# An antibody Fv against the helices of a lactose-specific IIA protein

A phenylalanine sticks out from the first helix of our target, the lactose-specific IIA component of the phosphotransferase system from Bacillota. In the starting antibody Fv, the heavy chain (HC) gathers around this ring, while the light chain (LC) reaches across to a neighbouring helix rich in lysine and glutamate. All structures and outcomes here are computed rather than measured, with changes in binding reflecting how a prediction rates each interface.

Target sequence: MICFQIISSSGAAKSSYIEAMRYARKFDFEKAEELIEEGKKEYLKAHEAHSELIYKETNGEKIDFSLILMHAEDQLMAADNFRLICEENISILKLVKDLK

Starting Fv: VH: QVQLVQSGAEVKKPGSSVKVSCKASGYTFTDYFIEWVRQAPGQGLEWMGIILTSRGLIDYNQRFKGRVTITADESTSTAYMELSSLRSEDTAVYYCARGARPYNLIPALWGQGTLVTVSS VL: DIVMTQTPLSLSVTPGQPASISCRSSQSLLESTGYNYLHWYLQKPGQSPQLLIYEADKRFSGVPDRFSGSGSGTDFTLKISRVEAEDVGVYYCMQGDWSSVTFGQGTKLEIK

Numbering is sequential along each chain. Binder residues carry HC or LC, and all others belong to the target. Each candidate is built on and compared with the parent sequence, the best design so far.

## The light chain and the charged helix

Candidate 1 changes LC serine 32 to phenylalanine, and its predicted affinity declines relative to the parent sequence. LC Ser32, in CDR-L1, hydrogen bonds to target Glu48. Phenylalanine has no hydroxyl to offer that carboxylate and needs much more room. The variant has no reliable docked structure, so the lost bond is an inferred cause.

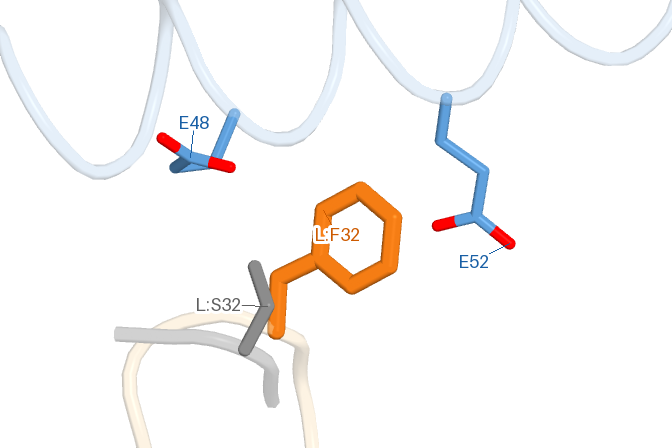
LC serine 32 to phenylalanine near target Glu48 and Glu52, with the old side chain gray, the new one orange and the target residues blue. Dashes in these pictures mark polar contacts in a single prediction; the text goes by what most predictions agree on, which may be fewer bonds.

For candidate 2, LC glutamate 55 to tyrosine, the computed binding outlook is likely negative. LC Glu55, in CDR-L2, forms a salt bridge with target Lys45 but also lies near the like charge of Glu42. Tyrosine would remove both the attraction and the repulsion. Its placement is uncertain, but the result suggests that the bridge is worth the nearby repulsion.

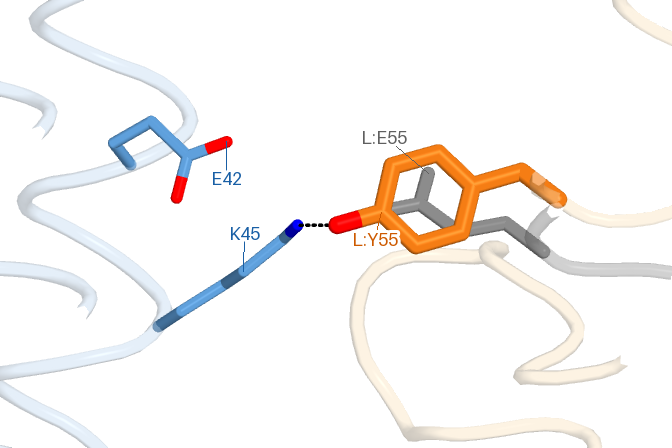
LC glutamate 55 to tyrosine, with target Glu42 and Lys45.

Candidate 3 combines HC aspartate 59 to serine, HC leucine 105 to isoleucine and LC tyrosine 37 to histidine, and is predicted to be a weaker hit. In the parent sequence, HC Asp59 rests against target Phe4, HC Leu105 against Ser8 and LC Tyr37 against Gln5. Shrinking two side chains and moving the branch point of the third may loosen the fit along the first helix. The model cannot place this complex with confidence, and no single edit can be blamed.

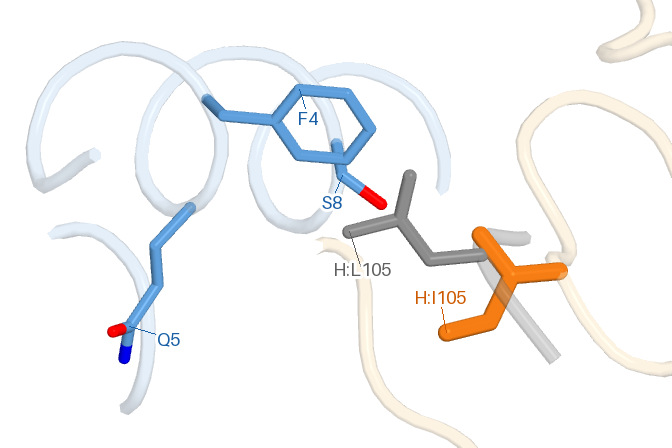
HC leucine 105 to isoleucine, with target Phe4, Gln5 and Ser8.

Were the binder to take on LC serine 32 to glutamate, as in candidate 4, the expected result would be weaker binding. The hydroxyl that bonds to target Glu48 gives way to a carboxylate that should repel it, and no dependable pose emerges. Since an aromatic and an acid both do worse here, the position probably suits a small hydrogen bond donor. The starting design remains the parent sequence.

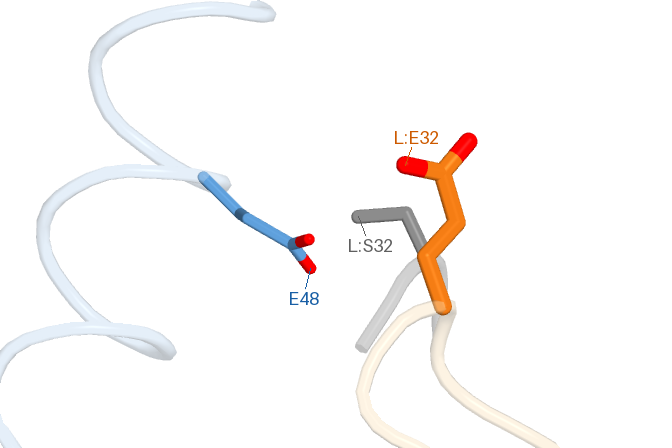
LC serine 32 to glutamate, with target Glu48.

## The loops around the target's N-terminal helix

Candidate 5 carries HC asparagine 104 to glutamine, and predicted binding is preserved. Either amide only grazes target Ser8 from CDR-H3, so the extra methylene appears to reach nothing useful. The edit is not kept.

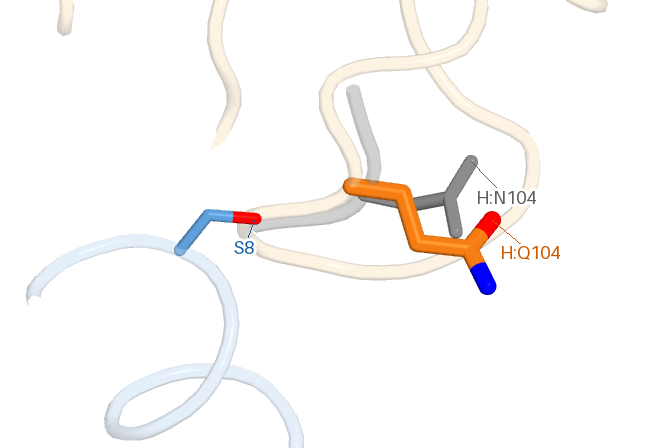
HC asparagine 104 to glutamine, with target Ser8.

Introducing HC arginine 55 to leucine, in candidate 6, is predicted to leave binding intact. The CDR-H2 arginine lies against target His71 and hydrogen bonds to it, whereas leucine settles on Gln75. HC Leu57 picks up Ile7, while HC Phe33 loses Ser8 and LC Thr33 loses Leu44. This looks like an even trade, and the parent sequence keeps its arginine.

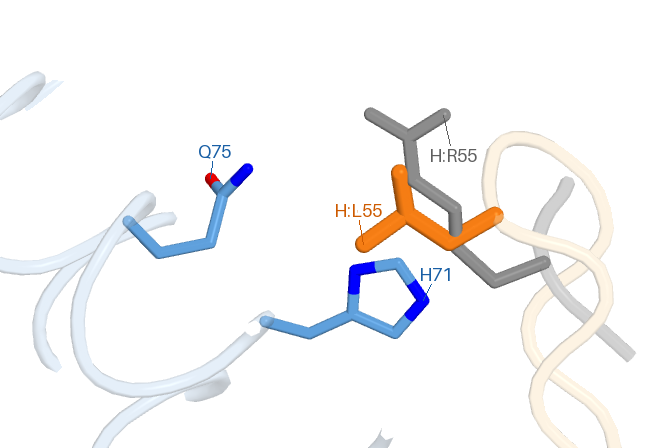
HC arginine 55 to leucine, with target His71 and Gln75.

Candidate 7 joins HC arginine 55 to leucine with HC leucine 105 to valine and LC tryptophan 98 to isoleucine. In silico, its affinity declines sharply. In the parent sequence, LC Trp98 of CDR-L3 spreads over target Ile2, Gln5 and Glu52 and makes a backbone-to-backbone hydrogen bond with Met1, while HC Leu105 covers Ser8. Smaller, beta-branched residues would struggle to fill those spaces, though there is no trustworthy pose to check. The HC 55 edit is neutral alone, so suspicion falls on the other two or on the combination.

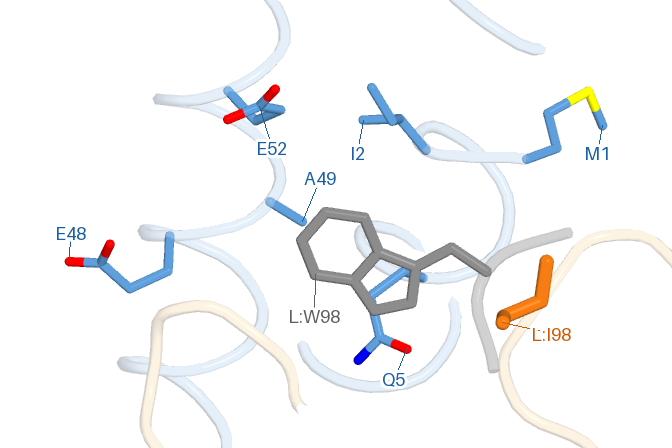
LC tryptophan 98 to isoleucine, with target Met1, Ile2, Gln5, Glu48, Ala49 and Glu52.

For candidate 8, LC serine 99 to aspartate, the modelled outlook is likely neutral. Both residues sit in CDR-L3 at the very edge of target Met1, where the added charge seems to find no firm partner. A hydrogen bond from HC Arg101 to Ser16 disappears without evident cost. The edit is left behind.

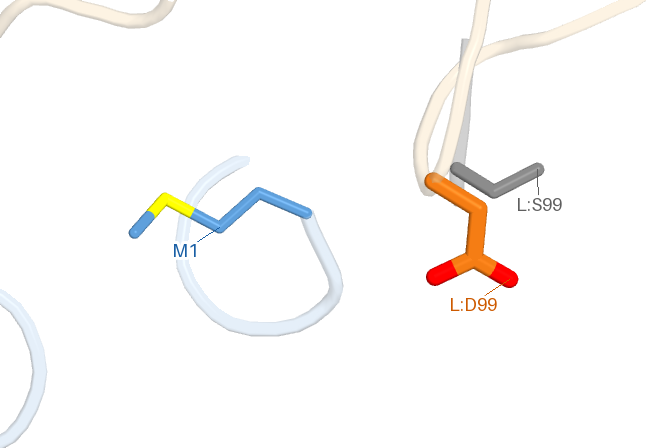
LC serine 99 to aspartate, with target Met1.

Candidate 9, HC aspartate 59 to tyrosine, is computed to be a hit comparable to the parent sequence. The CDR-H2 aspartate leans on target Phe4, and the tyrosine leans on Met1 instead. The larger ring apparently just exchanges one hydrophobic neighbour for another, and aspartate stays.

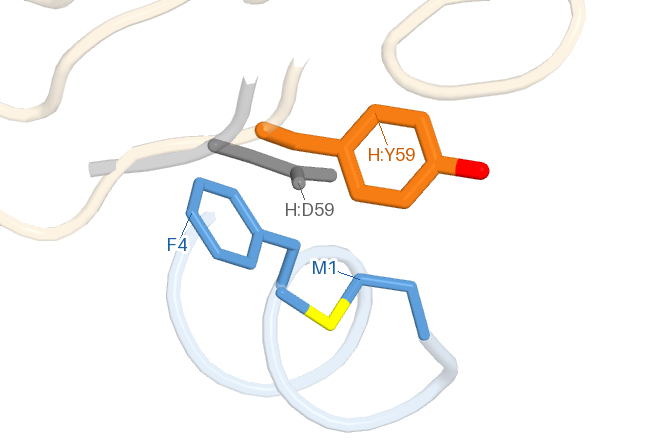
HC aspartate 59 to tyrosine, with target Met1 and Phe4.

## The CDR-L1 surface

Were the binder to adopt candidate 10's HC isoleucine 58 to leucine, LC threonine 33 to tryptophan and LC tyrosine 35 to glutamine, predicted binding would be essentially unchanged. HC 58 only brushes target Phe4 in either form, and LC Gln35 keeps the tyrosine's contact with Lys45. LC Thr33 sits on Leu44 and Glu48, whereas the tryptophan stretches over Gln5, Lys45, Glu48 and Ala49. Covering this largely polar surface may earn little, or the edits may offset one another. None is carried forward.

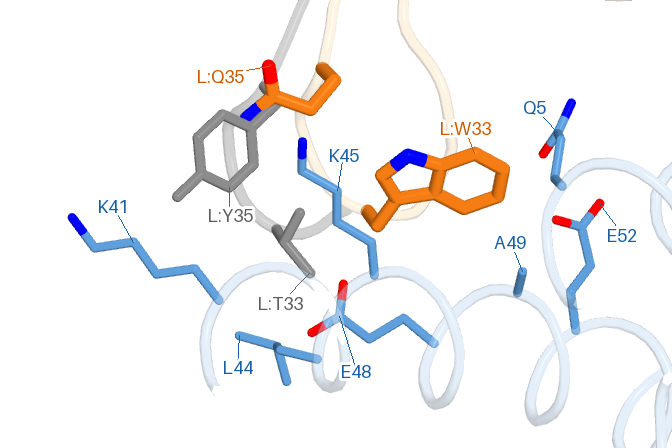
LC threonine 33 to tryptophan and LC tyrosine 35 to glutamine, with target residues including Gln5, Leu44, Lys45, Glu48 and Ala49.

With LC tyrosine 37 to phenylalanine, candidate 11, modelled binding is maintained. Removing the hydroxyl leaves only a glancing contact with target Gln5, and in CDR-H3, HC Arg101 lets go of Ser16 and HC Pro102 of Ser15. These contacts seem to contribute little, but with nothing gained the parent sequence stands.

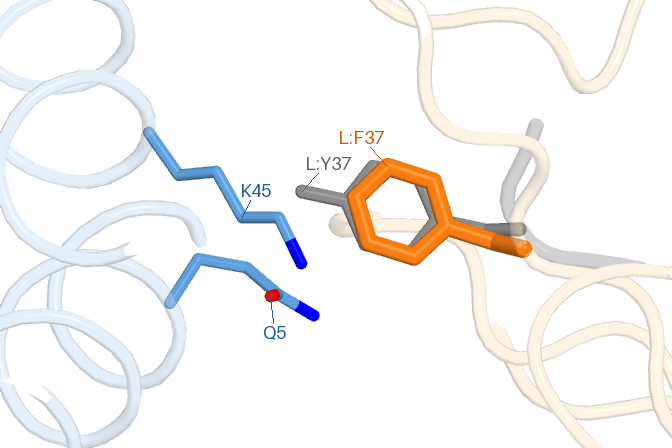
LC tyrosine 37 to phenylalanine, with target Gln5 and Lys45.

## CDR-H2 and CDR-H3

Introducing HC leucine 57 to phenylalanine, in candidate 12, is predicted to raise binding. The CDR-H2 leucine lies against target Phe4 and His71. The phenylalanine keeps His71 and trades Phe4 for Leu67 and Ile68. A broad, flat ring plausibly covers this hydrophobic stretch of helix better than leucine can, even though the contact between HC Pro102 and Ser15 is lost. This candidate becomes the parent sequence.

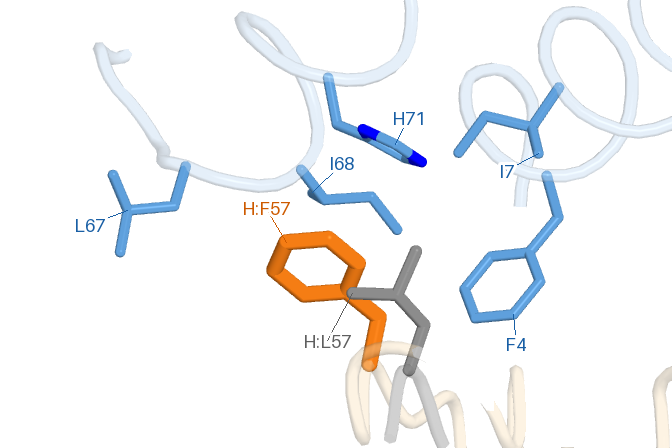
HC leucine 57 to phenylalanine, with target Phe4, Ile7, Leu67, Ile68 and His71.

Candidate 13 brings HC arginine 101 to histidine, HC leucine 105 to aspartate and LC glycine 96 to alanine, and its computed affinity falls far below that of the parent sequence. In that parent, HC Arg101 forms a salt bridge with target Glu38, HC Leu105 rests on Gln5 and Ser8, and LC Gly96 makes a backbone hydrogen bond to Gln5. A shorter, mostly neutral histidine would probably lose the bridge, and aspartate would put a charge where leucine is tucked against the helix. The alanine methyl might also disturb CDR-L3. Without a credible pose or separate variants, these remain possibilities.

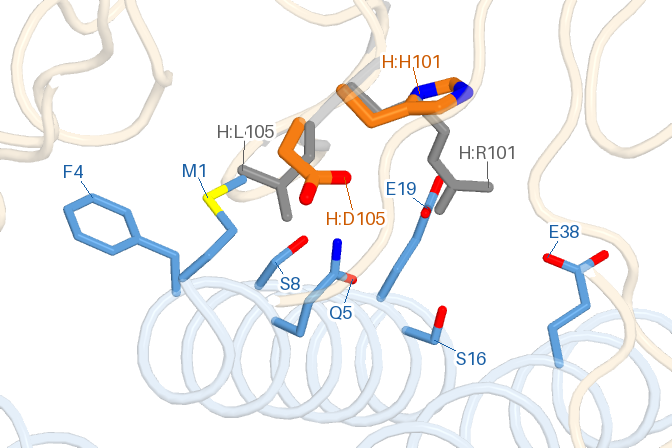
HC leucine 105 to aspartate and HC arginine 101 to histidine, laid onto the parent's pose, with target residues including Gln5, Ser8, Ser16 and Glu38.

## Around target Glu48 and Ser8

For candidate 14, LC glutamate 31 to arginine, the predicted binding outlook is likely positive. The CDR-L1 glutamate hardly reaches target Lys45 and Glu48, whereas arginine lies against Glu48. LC Ser32 and LC Thr33 gain backbone hydrogen bonds to that same residue, and HC Asp59 gains contact with Met1. Replacing a negative charge with a positive one probably lets the loop settle around the target's carboxylate, although no salt bridge appears. The arginine joins HC Phe57 in the parent sequence.

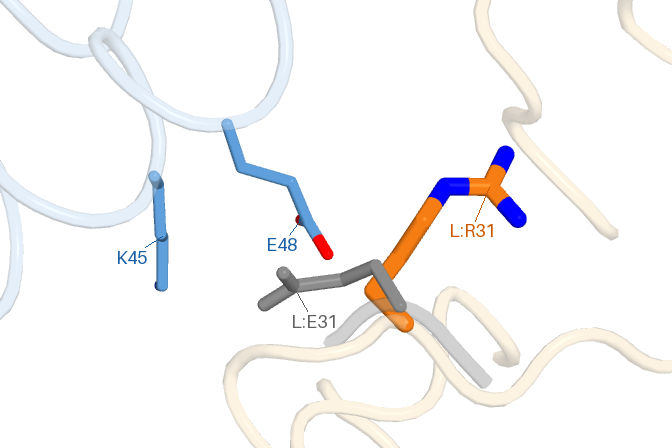
LC glutamate 31 to arginine, with target Lys45 and Glu48.

Candidate 15, HC asparagine 104 to serine, is modelled as a comparable hit. Serine skims target Ser8 just as asparagine does, and the bond from HC Arg101 to Ser16 returns without apparent benefit. Longer and shorter polar residues alike thus seem tolerated here. The parent sequence is unchanged.

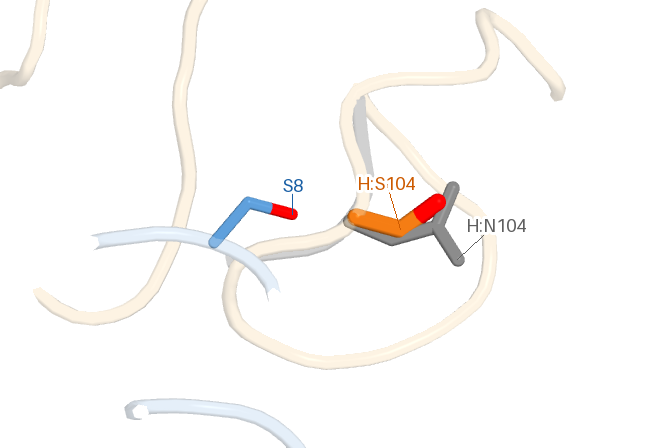
HC asparagine 104 to serine, with target Ser8.

Were the binder to take on candidate 16's HC isoleucine 58 to alanine, HC asparagine 104 to serine and LC glycine 96 to asparagine, the expected result would be improved binding. HC 58 remains marginal to target Phe4, as does HC 104 to Ser8. LC Asn96 gives up the glycine's backbone bond to Gln5 and finds no steady partner, while LC Tyr37 comes to rest on Gln5 and LC Arg31 eases off Glu48. These contacts do not explain the gain. The serine is neutral alone, which points to the other edits or the combination, perhaps acting through loop shape. All three enter the parent sequence.

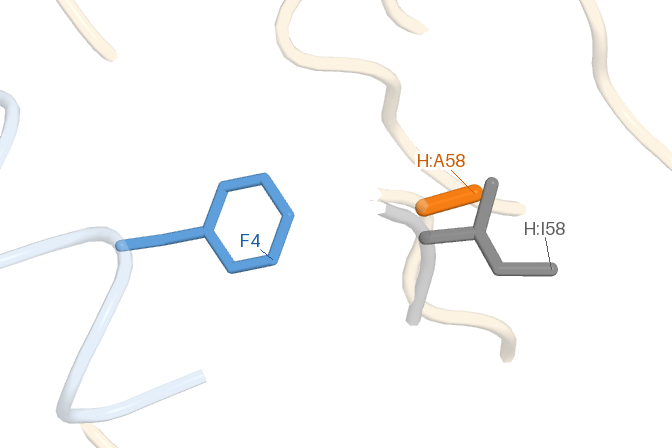
HC isoleucine 58 to alanine, with target Phe4.

Candidate 17 carries HC tyrosine 103 to arginine, LC arginine 31 to lysine and LC tryptophan 98 to leucine, and predicted binding is greatly diminished. HC Arg103 keeps the tyrosine's backbone bond and packing at target Ser8 but exchanges Gly11 for Ile7, while HC Leu52 shifts from Ile7 to Phe4. LC Lys31 meets Glu48 more fully than the arginine does. LC Leu98 retains the backbone bond, here to Ile2, and still touches Gln5, Ala49 and Glu52, but loses the indole's packing against Ile2 and Glu48. Since the backbone bonds survive, lost aromatic surface is a reasonable explanation, though no edit is isolated. The set is rejected.

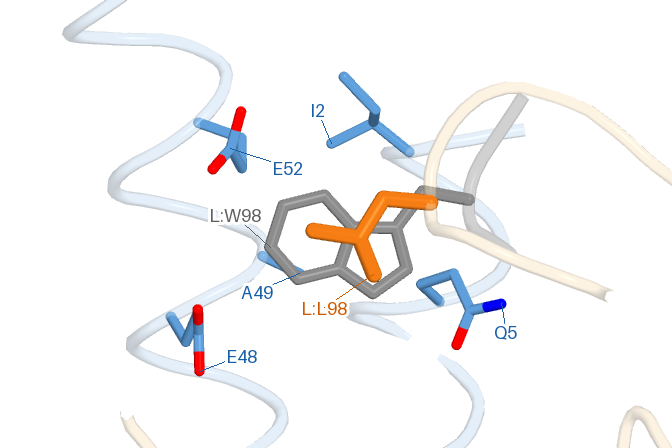
LC tryptophan 98 to leucine, with target Ile2, Gln5, Glu48, Ala49 and Glu52.

## The whole interface

The best design is candidate 16, which has a confidently modelled interface and is predicted to bind far better than the start. It differs from the start by HC Phe57, HC Ala58, HC Ser104, LC Arg31 and LC Asn96.

Final Fv: VH: QVQLVQSGAEVKKPGSSVKVSCKASGYTFTDYFIEWVRQAPGQGLEWMGIILTSRGFADYNQRFKGRVTITADESTSTAYMELSSLRSEDTAVYYCARGARPYSLIPALWGQGTLVTVSS VL: DIVMTQTPLSLSVTPGQPASISCRSSQSLLRSTGYNYLHWYLQKPGQSPQLLIYEADKRFSGVPDRFSGSGSGTDFTLKISRVEAEDVGVYYCMQNDWSSVTFGQGTKLEIK

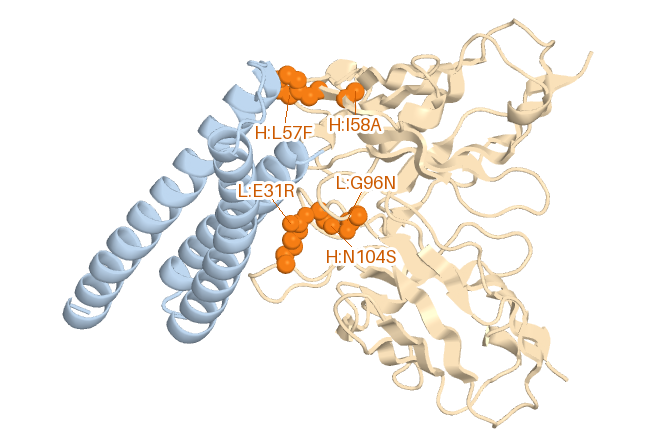
The final complex, with the target pale blue, the binder pale orange and the side chains that differ from the start as orange spheres.

The predictions favor a binder that is hydrophobic on one side and polar on the other. On the heavy-chain side, that means an aromatic ring at HC 57 against target Leu67, Ile68 and His71. Beside it, HC Phe33 and HC Ile50 cover Phe4, HC Leu52 covers Ile7 and HC Trp47 meets Met1, although no candidate tests these. Along the first helix, the predictions favor keeping aromatics at HC 103 and LC 98 and leucine at HC 105, with the caveat that the evidence comes from combined edits.

On the charged helix, they favor a small hydrogen bond donor at LC 32, arginine over glutamate at LC 31 beside target Glu48, and an acid at LC 55 to pair with Lys45. HC 55, HC 59, HC 104, LC 37 and LC 99 tolerate the single edits tried. The changes to avoid, by these predictions, are bulk or negative charge at LC 32, loss of the Lys45 salt bridge, and combinations that shrink LC Trp98 or replace HC Tyr103 or HC Leu105.